Client: The target is a head-tail adaptor protein from unclassified Caudoviricetes.

Target sequence: MTLSVGQLNRRLQFQEDVGGKDAAGDHVEDWRNTKRRWAAYRARSMRERMASQQVLRDSDTEFTVRDDTFTRAIAPETMRIIHRGQIFEIVGIQPTQDLEDGLVILASSRPDKRGARAPQE

Starting binder: SPLYVIPGQADRPPEEWERRIAKMEDRVASSRGRSPETRARYQRKLERLRATSPEALRVRAEMLRRRGQ

Modelled complex:
């Protein structure tokens, strides 16, 4: 079973932190745009989140994308998603339950700190 | 489970995971001059990555098989 084009109606911009250390030795983030992908969107209910494993409970969002060379290589710890001007932290990635060519990206829309915004271009 | 999964790649080299861990450990160590929120975010990312170790994934799969009996 494969994802249909009609299901993938959300445009995601992926970014990677390619930053380095400043003179004091602190890491300074430098979020650079990488690839864009179409995705299906689903909000996770509170019931689903509470039933999840502890490391996944922060995820309030699922983005389903096609499995390809780029999506297979997503590193949640150094990459993030911009969707409709909002930053999503990538929590984890799982195979789709019923689809052979998809990946489910578990994401969190909750910023840890007010004032964080999508990078302006 | 929160697997980093590539279809058809059941056995990724442990060296890849170890390099990713080392990178994130360095970022946590290099966050002393950053906000508490940034330090906590990096610590959470490290915790999530640790939870996806090849060994942890194998142990979890075995645990689920035993409970499914």
């Amino acid at each position: 079973m494969t994802l249909s084009v009609g299901q993938l109606n959300r445009r995601l911009q992926f970014q990677e932190d390619v930053g380095g250390k400043d003179a004091a030795g602190d890491h300074v983030e430098d979020w650079r745009n990488t690839k864009r992908r179409w995705a299906a969107y689903r909000a996770r209910s509170m019931r689903e989140r509470m039933a999840s494993q502890q490391v996944l409970r922060d995820s309030d969002t699922e983005f389903t994308v096609r499995d390809d060379t780029f999506t297979r290589a997503i590193a949640p710890e150094t990459m993030r998603i911009i969707h409709r001007g909002q930053i999503f932290e990538i929590v984890g990635i799982q195979p789709t339950q019923d689809l052979e060519d998809g990946l489910v990206i578990l994401a969190s829309s909750r910023p840890d700190k007010r004032g964080a915004r999508a990078p302006q271009e | 489970s929160p697997l980093y999964v590539i279809p058809g790649q059941a056995d990724r080299p442990p060296e890849e995971w170890e390099r990713r861990i080392a990178k994130m450990e360095d970022r946590v160590a290099s966050s002393r001059g950053r906000s508490p929120e940034t330090r906590a975010r990096y610590q959470r990312k490290l915790e999530r990555l640790r939870a996806t170790s090849p060994e942890a994934l194998r142990v979890r799969a075995e645990m689920l098989r035993r409970r499914g009996q």

Consultant: Every structure and binding outcome here is predicted, and none is measured.

Client: Might the Y4P, I6T variant be expected to bind more poorly?

Consultant: No, binding should be similar, so the starting design stays. In the binder's opening loop, Y4 only grazes target I93, while proline rests against target L56, G92 and Q94. Position 6 trades packing on target R72 for packing and a backbone hydrogen bond with target I93.

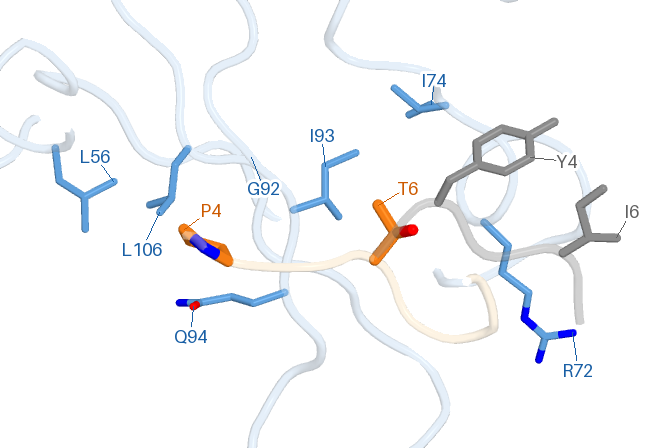
Y4P and I6T near target L56, R72, I93 and Q94, with the old binder overlaid on the new pose, old side chains gray, new ones orange and target residues blue. In every panel, a dashed line is a polar contact in that particular model; the text follows the consensus of the predictions, so the two can differ.

Client: Does R27V with E37L make a stronger partner?

Consultant: No, an equivalent one is predicted. In helix 2, valine loses arginine's salt bridge and hydrogen bond to target D17 but still packs on target H27. In helix 3, L37 keeps target D112 and loses K113. The D17 pairing seems dispensable.

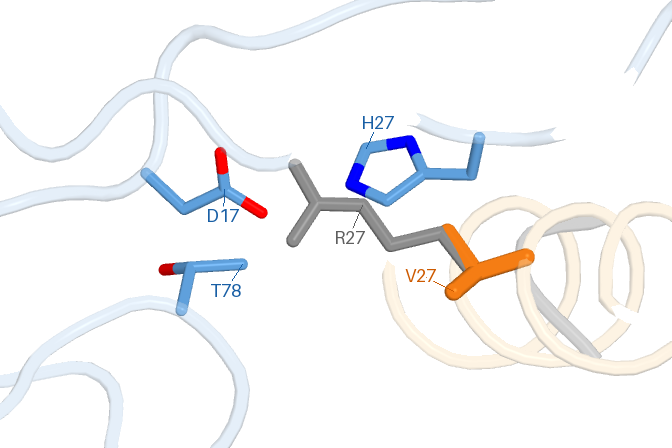
R27V beside target D17, H27 and T78.

Client: Report the expected outcome of Y4P, I6T and K45R together.

Consultant: Likely comparable to the starting design. R45, in helix 3, keeps lysine's packing on target E77 and adds a salt bridge to target E89. P4 meets target L56, but T6 makes only glancing contacts, perhaps offsetting the gains.

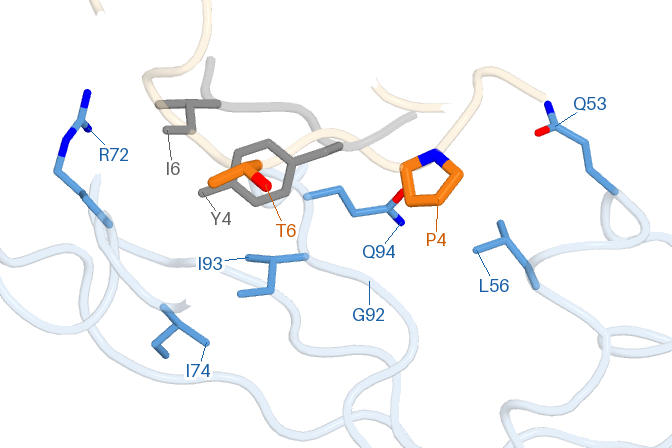
Y4P and I6T near target L56, R72 and I93, with the old binder overlaid on the new pose.

Client: Is binding preserved, improved or reduced by R27E with L49P?

Consultant: Greatly reduced, by prediction, and the binder has no reliable placement. Glutamate could repel target D17, arginine's former partner. Proline could disrupt helix 3 where L49 packs on target E77. Either may be responsible.

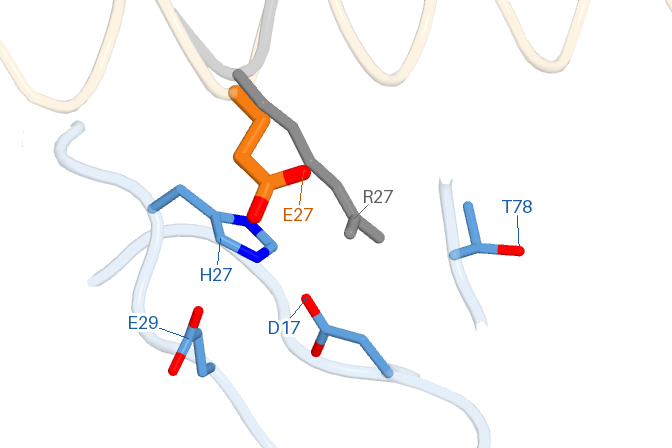
R27E with target D17, H27 and E29.

Client: Is R27T with S30H predicted to be an improvement?

Consultant: No, roughly equal. T27 gives up target D17 and keeps target H27. Further along helix 2, histidine replaces serine's hydrogen bond to target K21 with packing on target K21 and G25. Its backbone bond to target H27, which needs no particular side chain, survives.

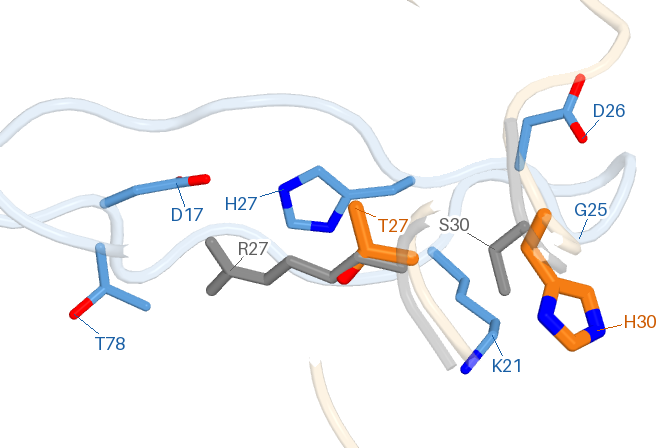
S30H and R27T near target D17, K21, G25 and H27.

Client: Does K45R with S53A weaken or strengthen the association?

Consultant: It should strengthen it, making this the best design so far. R45 again bridges to target E89, and binder I6 gains packing on target Q94, P95 and L103. Position 53 has no lasting target contact either way, though alanine may stabilize helix 3. Neither substitution can take sole credit.

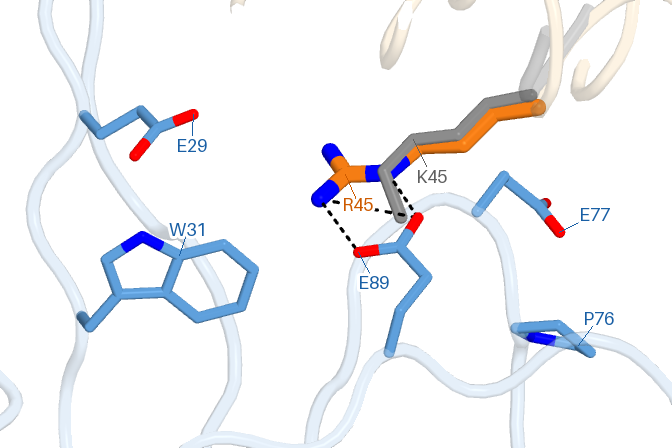
K45R near target E77 and E89.

Client: Might adding Y4P, K23Q and E47V be expected to worsen binding?

Consultant: No, it should bind better, and all three carry forward. P4 packs on target Q94, which tyrosine only brushes, and binder P2 gains a backbone hydrogen bond to target Q53. Positions 23 and 47 still just skim target T78 and V55, respectively. Proline may steady the loop, but earlier variants containing it show no gain.

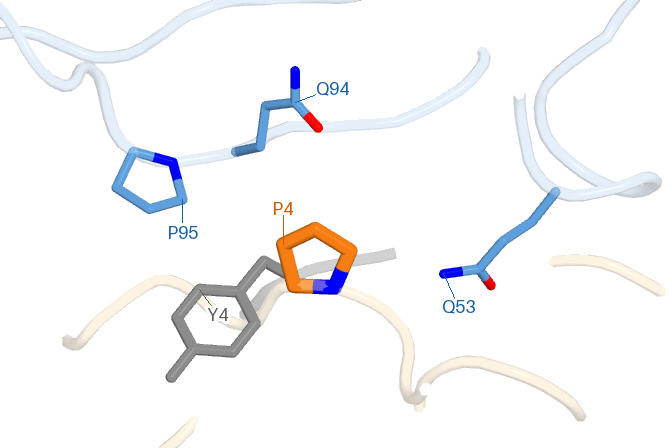
Y4P beside target Q53, Q94 and P95.

Client: Does R45V with R48L give a stronger partner than the best design so far?

Consultant: No, a weaker one is predicted. V45 still packs on target E77, and L48 finds target V55 and P76, but the arginines' salt bridges to target E89 and D58 vanish. Hydrophobic packing seems a poor exchange for charge along this acidic surface.

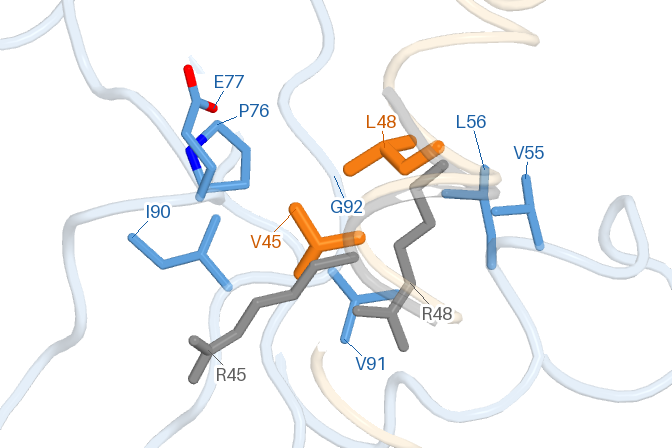
R48L and R45V near target V55, P76, E77 and V91.

Client: Report the expected outcome of I6T with G8A.

Consultant: Likely improved, so this becomes the best design so far. T6 leaves target R72, keeps target I93, Q94 and P95, and adds L103. In helix 1, alanine packs on target R72, which glycine hardly reaches, and binder R12 gains a hydrogen bond to that residue's backbone. The pair may divide this surface more effectively.

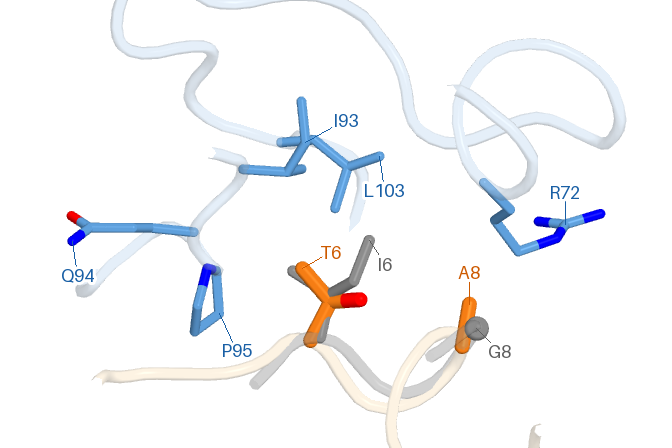
I6T and G8A with target R72, I93, Q94, P95 and L103.

Client: Is binding preserved, improved or reduced by P2E, A8L and R45K?

Consultant: Reduced, in the prediction. Position 2 loses its backbone bond to target Q53, and binder L3 stops packing there. L8 still meets target R72. K45 touches target E77 and E89 and bonds to the backbone of target P76, but lacks the salt bridge. Either the looser loop or the lost bridge could matter.

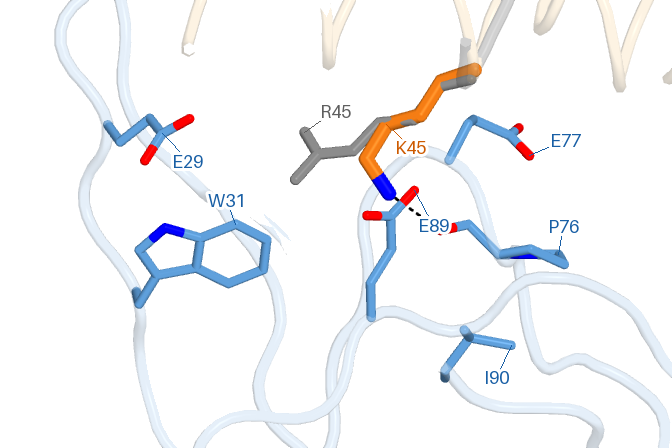
R45K near target P76, E77 and E89.

Client: Is the A8V, R20L, R48F variant predicted to be an improvement?

Consultant: No, a large step backward. V8 keeps target R72, but L20, in helix 2, loses the salt bridge to target E77. F48 loses the one to target D58, despite packing on target V55, L56, V91 and G92. Again, extra hydrophobic contact apparently fails to replace charge pairing.

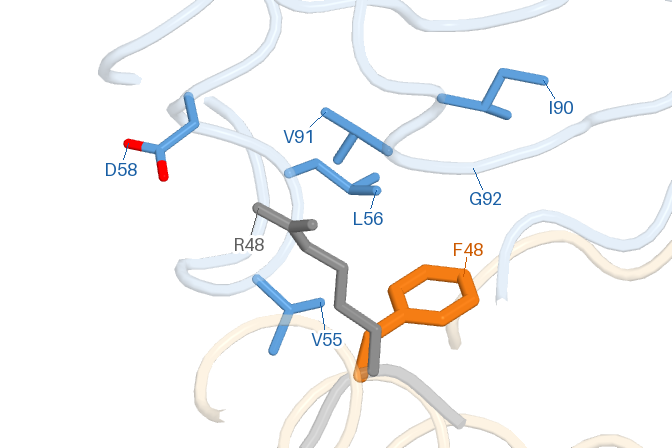
R48F among target V55, L56, D58 and V91.

Client: Does L3V with Y42Q weaken or strengthen the association?

Consultant: Neither, according to the prediction. The shorter V3 largely withdraws from target Q53, V55 and L56. In helix 3, glutamine preserves tyrosine's hydrogen bond to target E29 without its packing on target H27 and E29. Binder R44 gains a bridge to target E89, which may compensate.

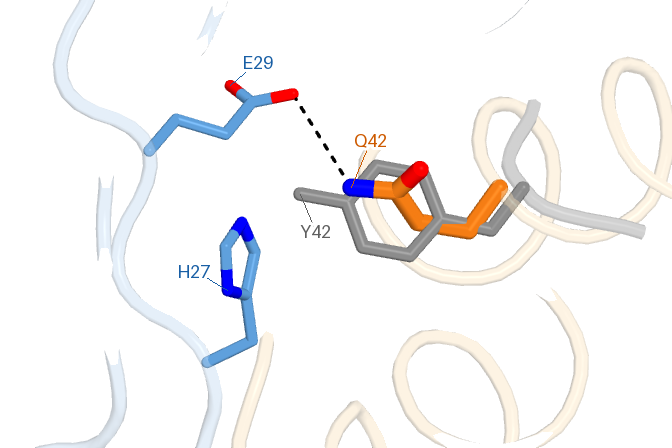
Y42Q beside target H27 and E29.

Client: Might P4V, D26E and R27H be expected to bind more poorly?

Consultant: No, binding should be similar. Position 4 shifts from target Q94 to P95. Binder E26 retains the negative charge that pairs with target K21, and the new histidine packs on target H27 while giving up target D17. Binder R44 and R48 take over the target E89 bridge from R45.

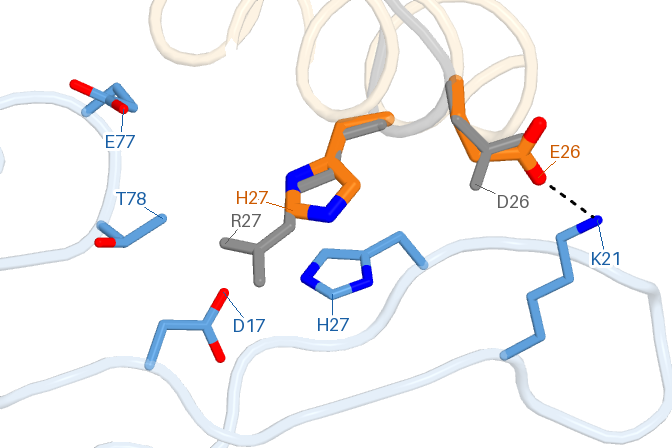
R27H and D26E near target D17, K21 and H27.

Client: Does V47T with L49Q make a stronger partner?

Consultant: No, a much weaker one is predicted. Position 47 stays marginal to target V55, and Q49 keeps leucine's packing on target E77 while adding a hydrogen bond. Those contacts don't explain the drop. Binder P2, T6 and R12 lose contacts, but they also do in the neutral L3V, Y42Q variant. Leucine may support the binder's fold.

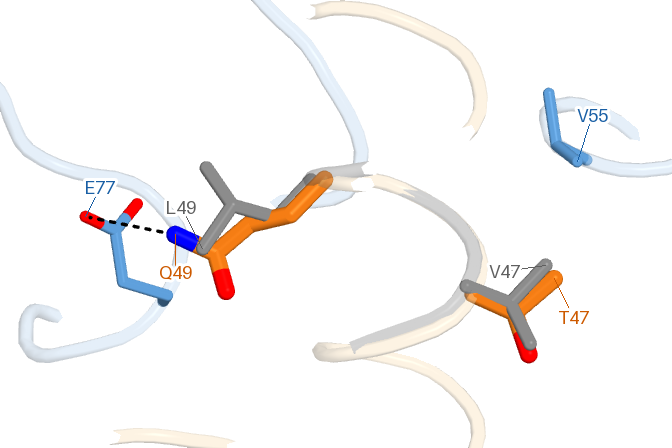
L49Q and V47T with target E77 and V55.

Client: Report the expected outcome of Y42N with P54K.

Consultant: Likely comparable to the best design so far. N42 loses tyrosine's contacts with target H27 and E29, and position 54 has no persistent contact before or after. Binder R41 and R44 gain bridges to target D112 and E89, respectively, possibly making up the difference.

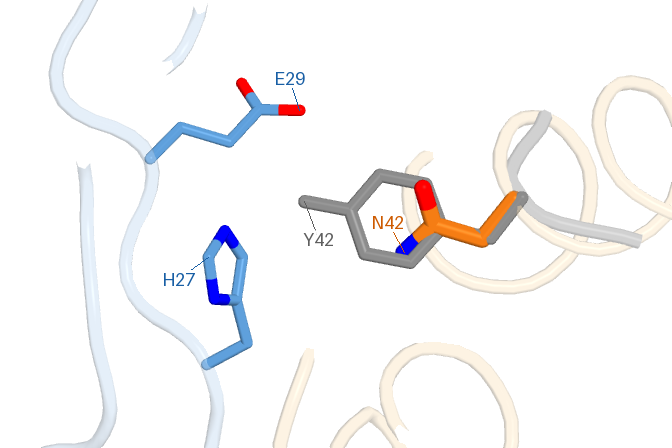
Y42N near target H27 and E29.

Client: Is binding preserved, improved or reduced by R44K with L49S?

Consultant: It is predicted to be reduced. K44 keeps the bridge to target D58, and S49 still packs on target E77 and adds a hydrogen bond. A second polar replacement faring poorly suggests that position 49 needs leucine's hydrophobic bulk, though neither variant isolates it.

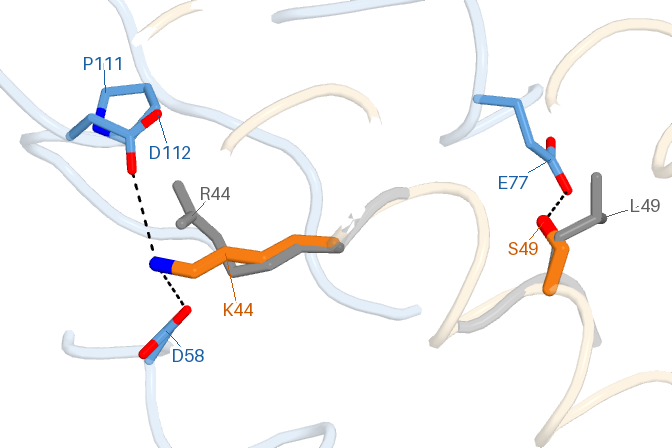
R44K and L49S with target D58 and E77.

Client: Is P4L with T6I predicted to be an improvement?

Consultant: No, a step backward. L4 packs on target V55 and L56 instead of Q94, while binder L3 loses target Q53 and L56. I6 regains target R72 but loses L103, and binder R12 loses its bond to target R72. The larger side chains may reseat the loop less favorably.

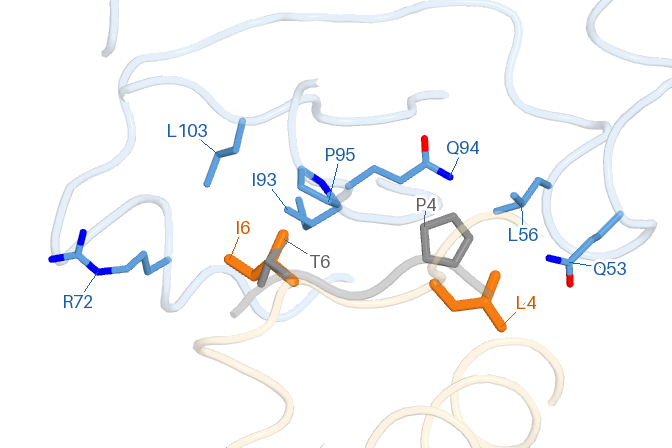
T6I and P4L near target L56, R72, Q94 and L103.

Client: Which design is best overall?

Consultant: The one carrying Y4P, I6T, G8A, K23Q, K45R, E47V and S53A. It is predicted to bind far better than the start, with a confidently modelled interface.

Final binder: SPLPVTPAQADRPPEEWERRIAQMEDRVASSRGRSPETRARYQRRLVRLRATAPEALRVRAEMLRRRGQ

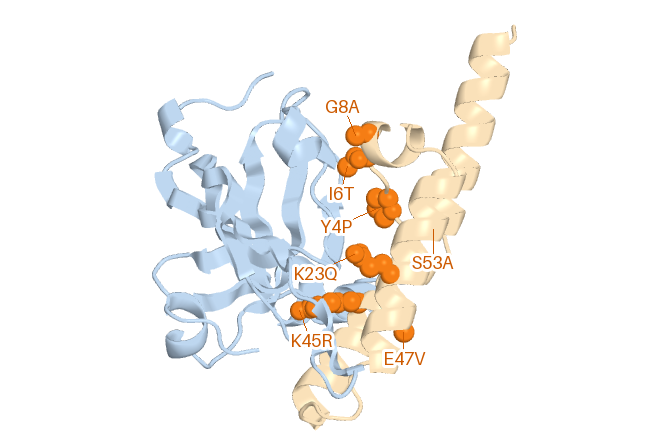
The final complex, with the target pale blue, the binder pale orange and side chains that differ from the start as orange spheres.

Client: What does this target want from a binder?

Consultant: The predictions favor positive charge facing its acidic residues: binder R20 at target E77, R41 and R45 at target E89, and R44 and R48 at target D58. They also favor leucine at binder position 49, against target E77. Near the binder's N-terminus, they prefer compact side chains, with P2 at target Q53, P4 and T6 along target I93 to P95, and A8 on target R72.

Binder positions 27, 30 and 42, around target H27, appear more forgiving, and either aspartate or glutamate at 26 pairs with target K21. The predictions argue against hydrophobic replacements for binder R20, R45 and R48, polar residues or proline at 49, and possibly glutamate at 27. Because substitutions always come in groups, each single-position preference remains an inference.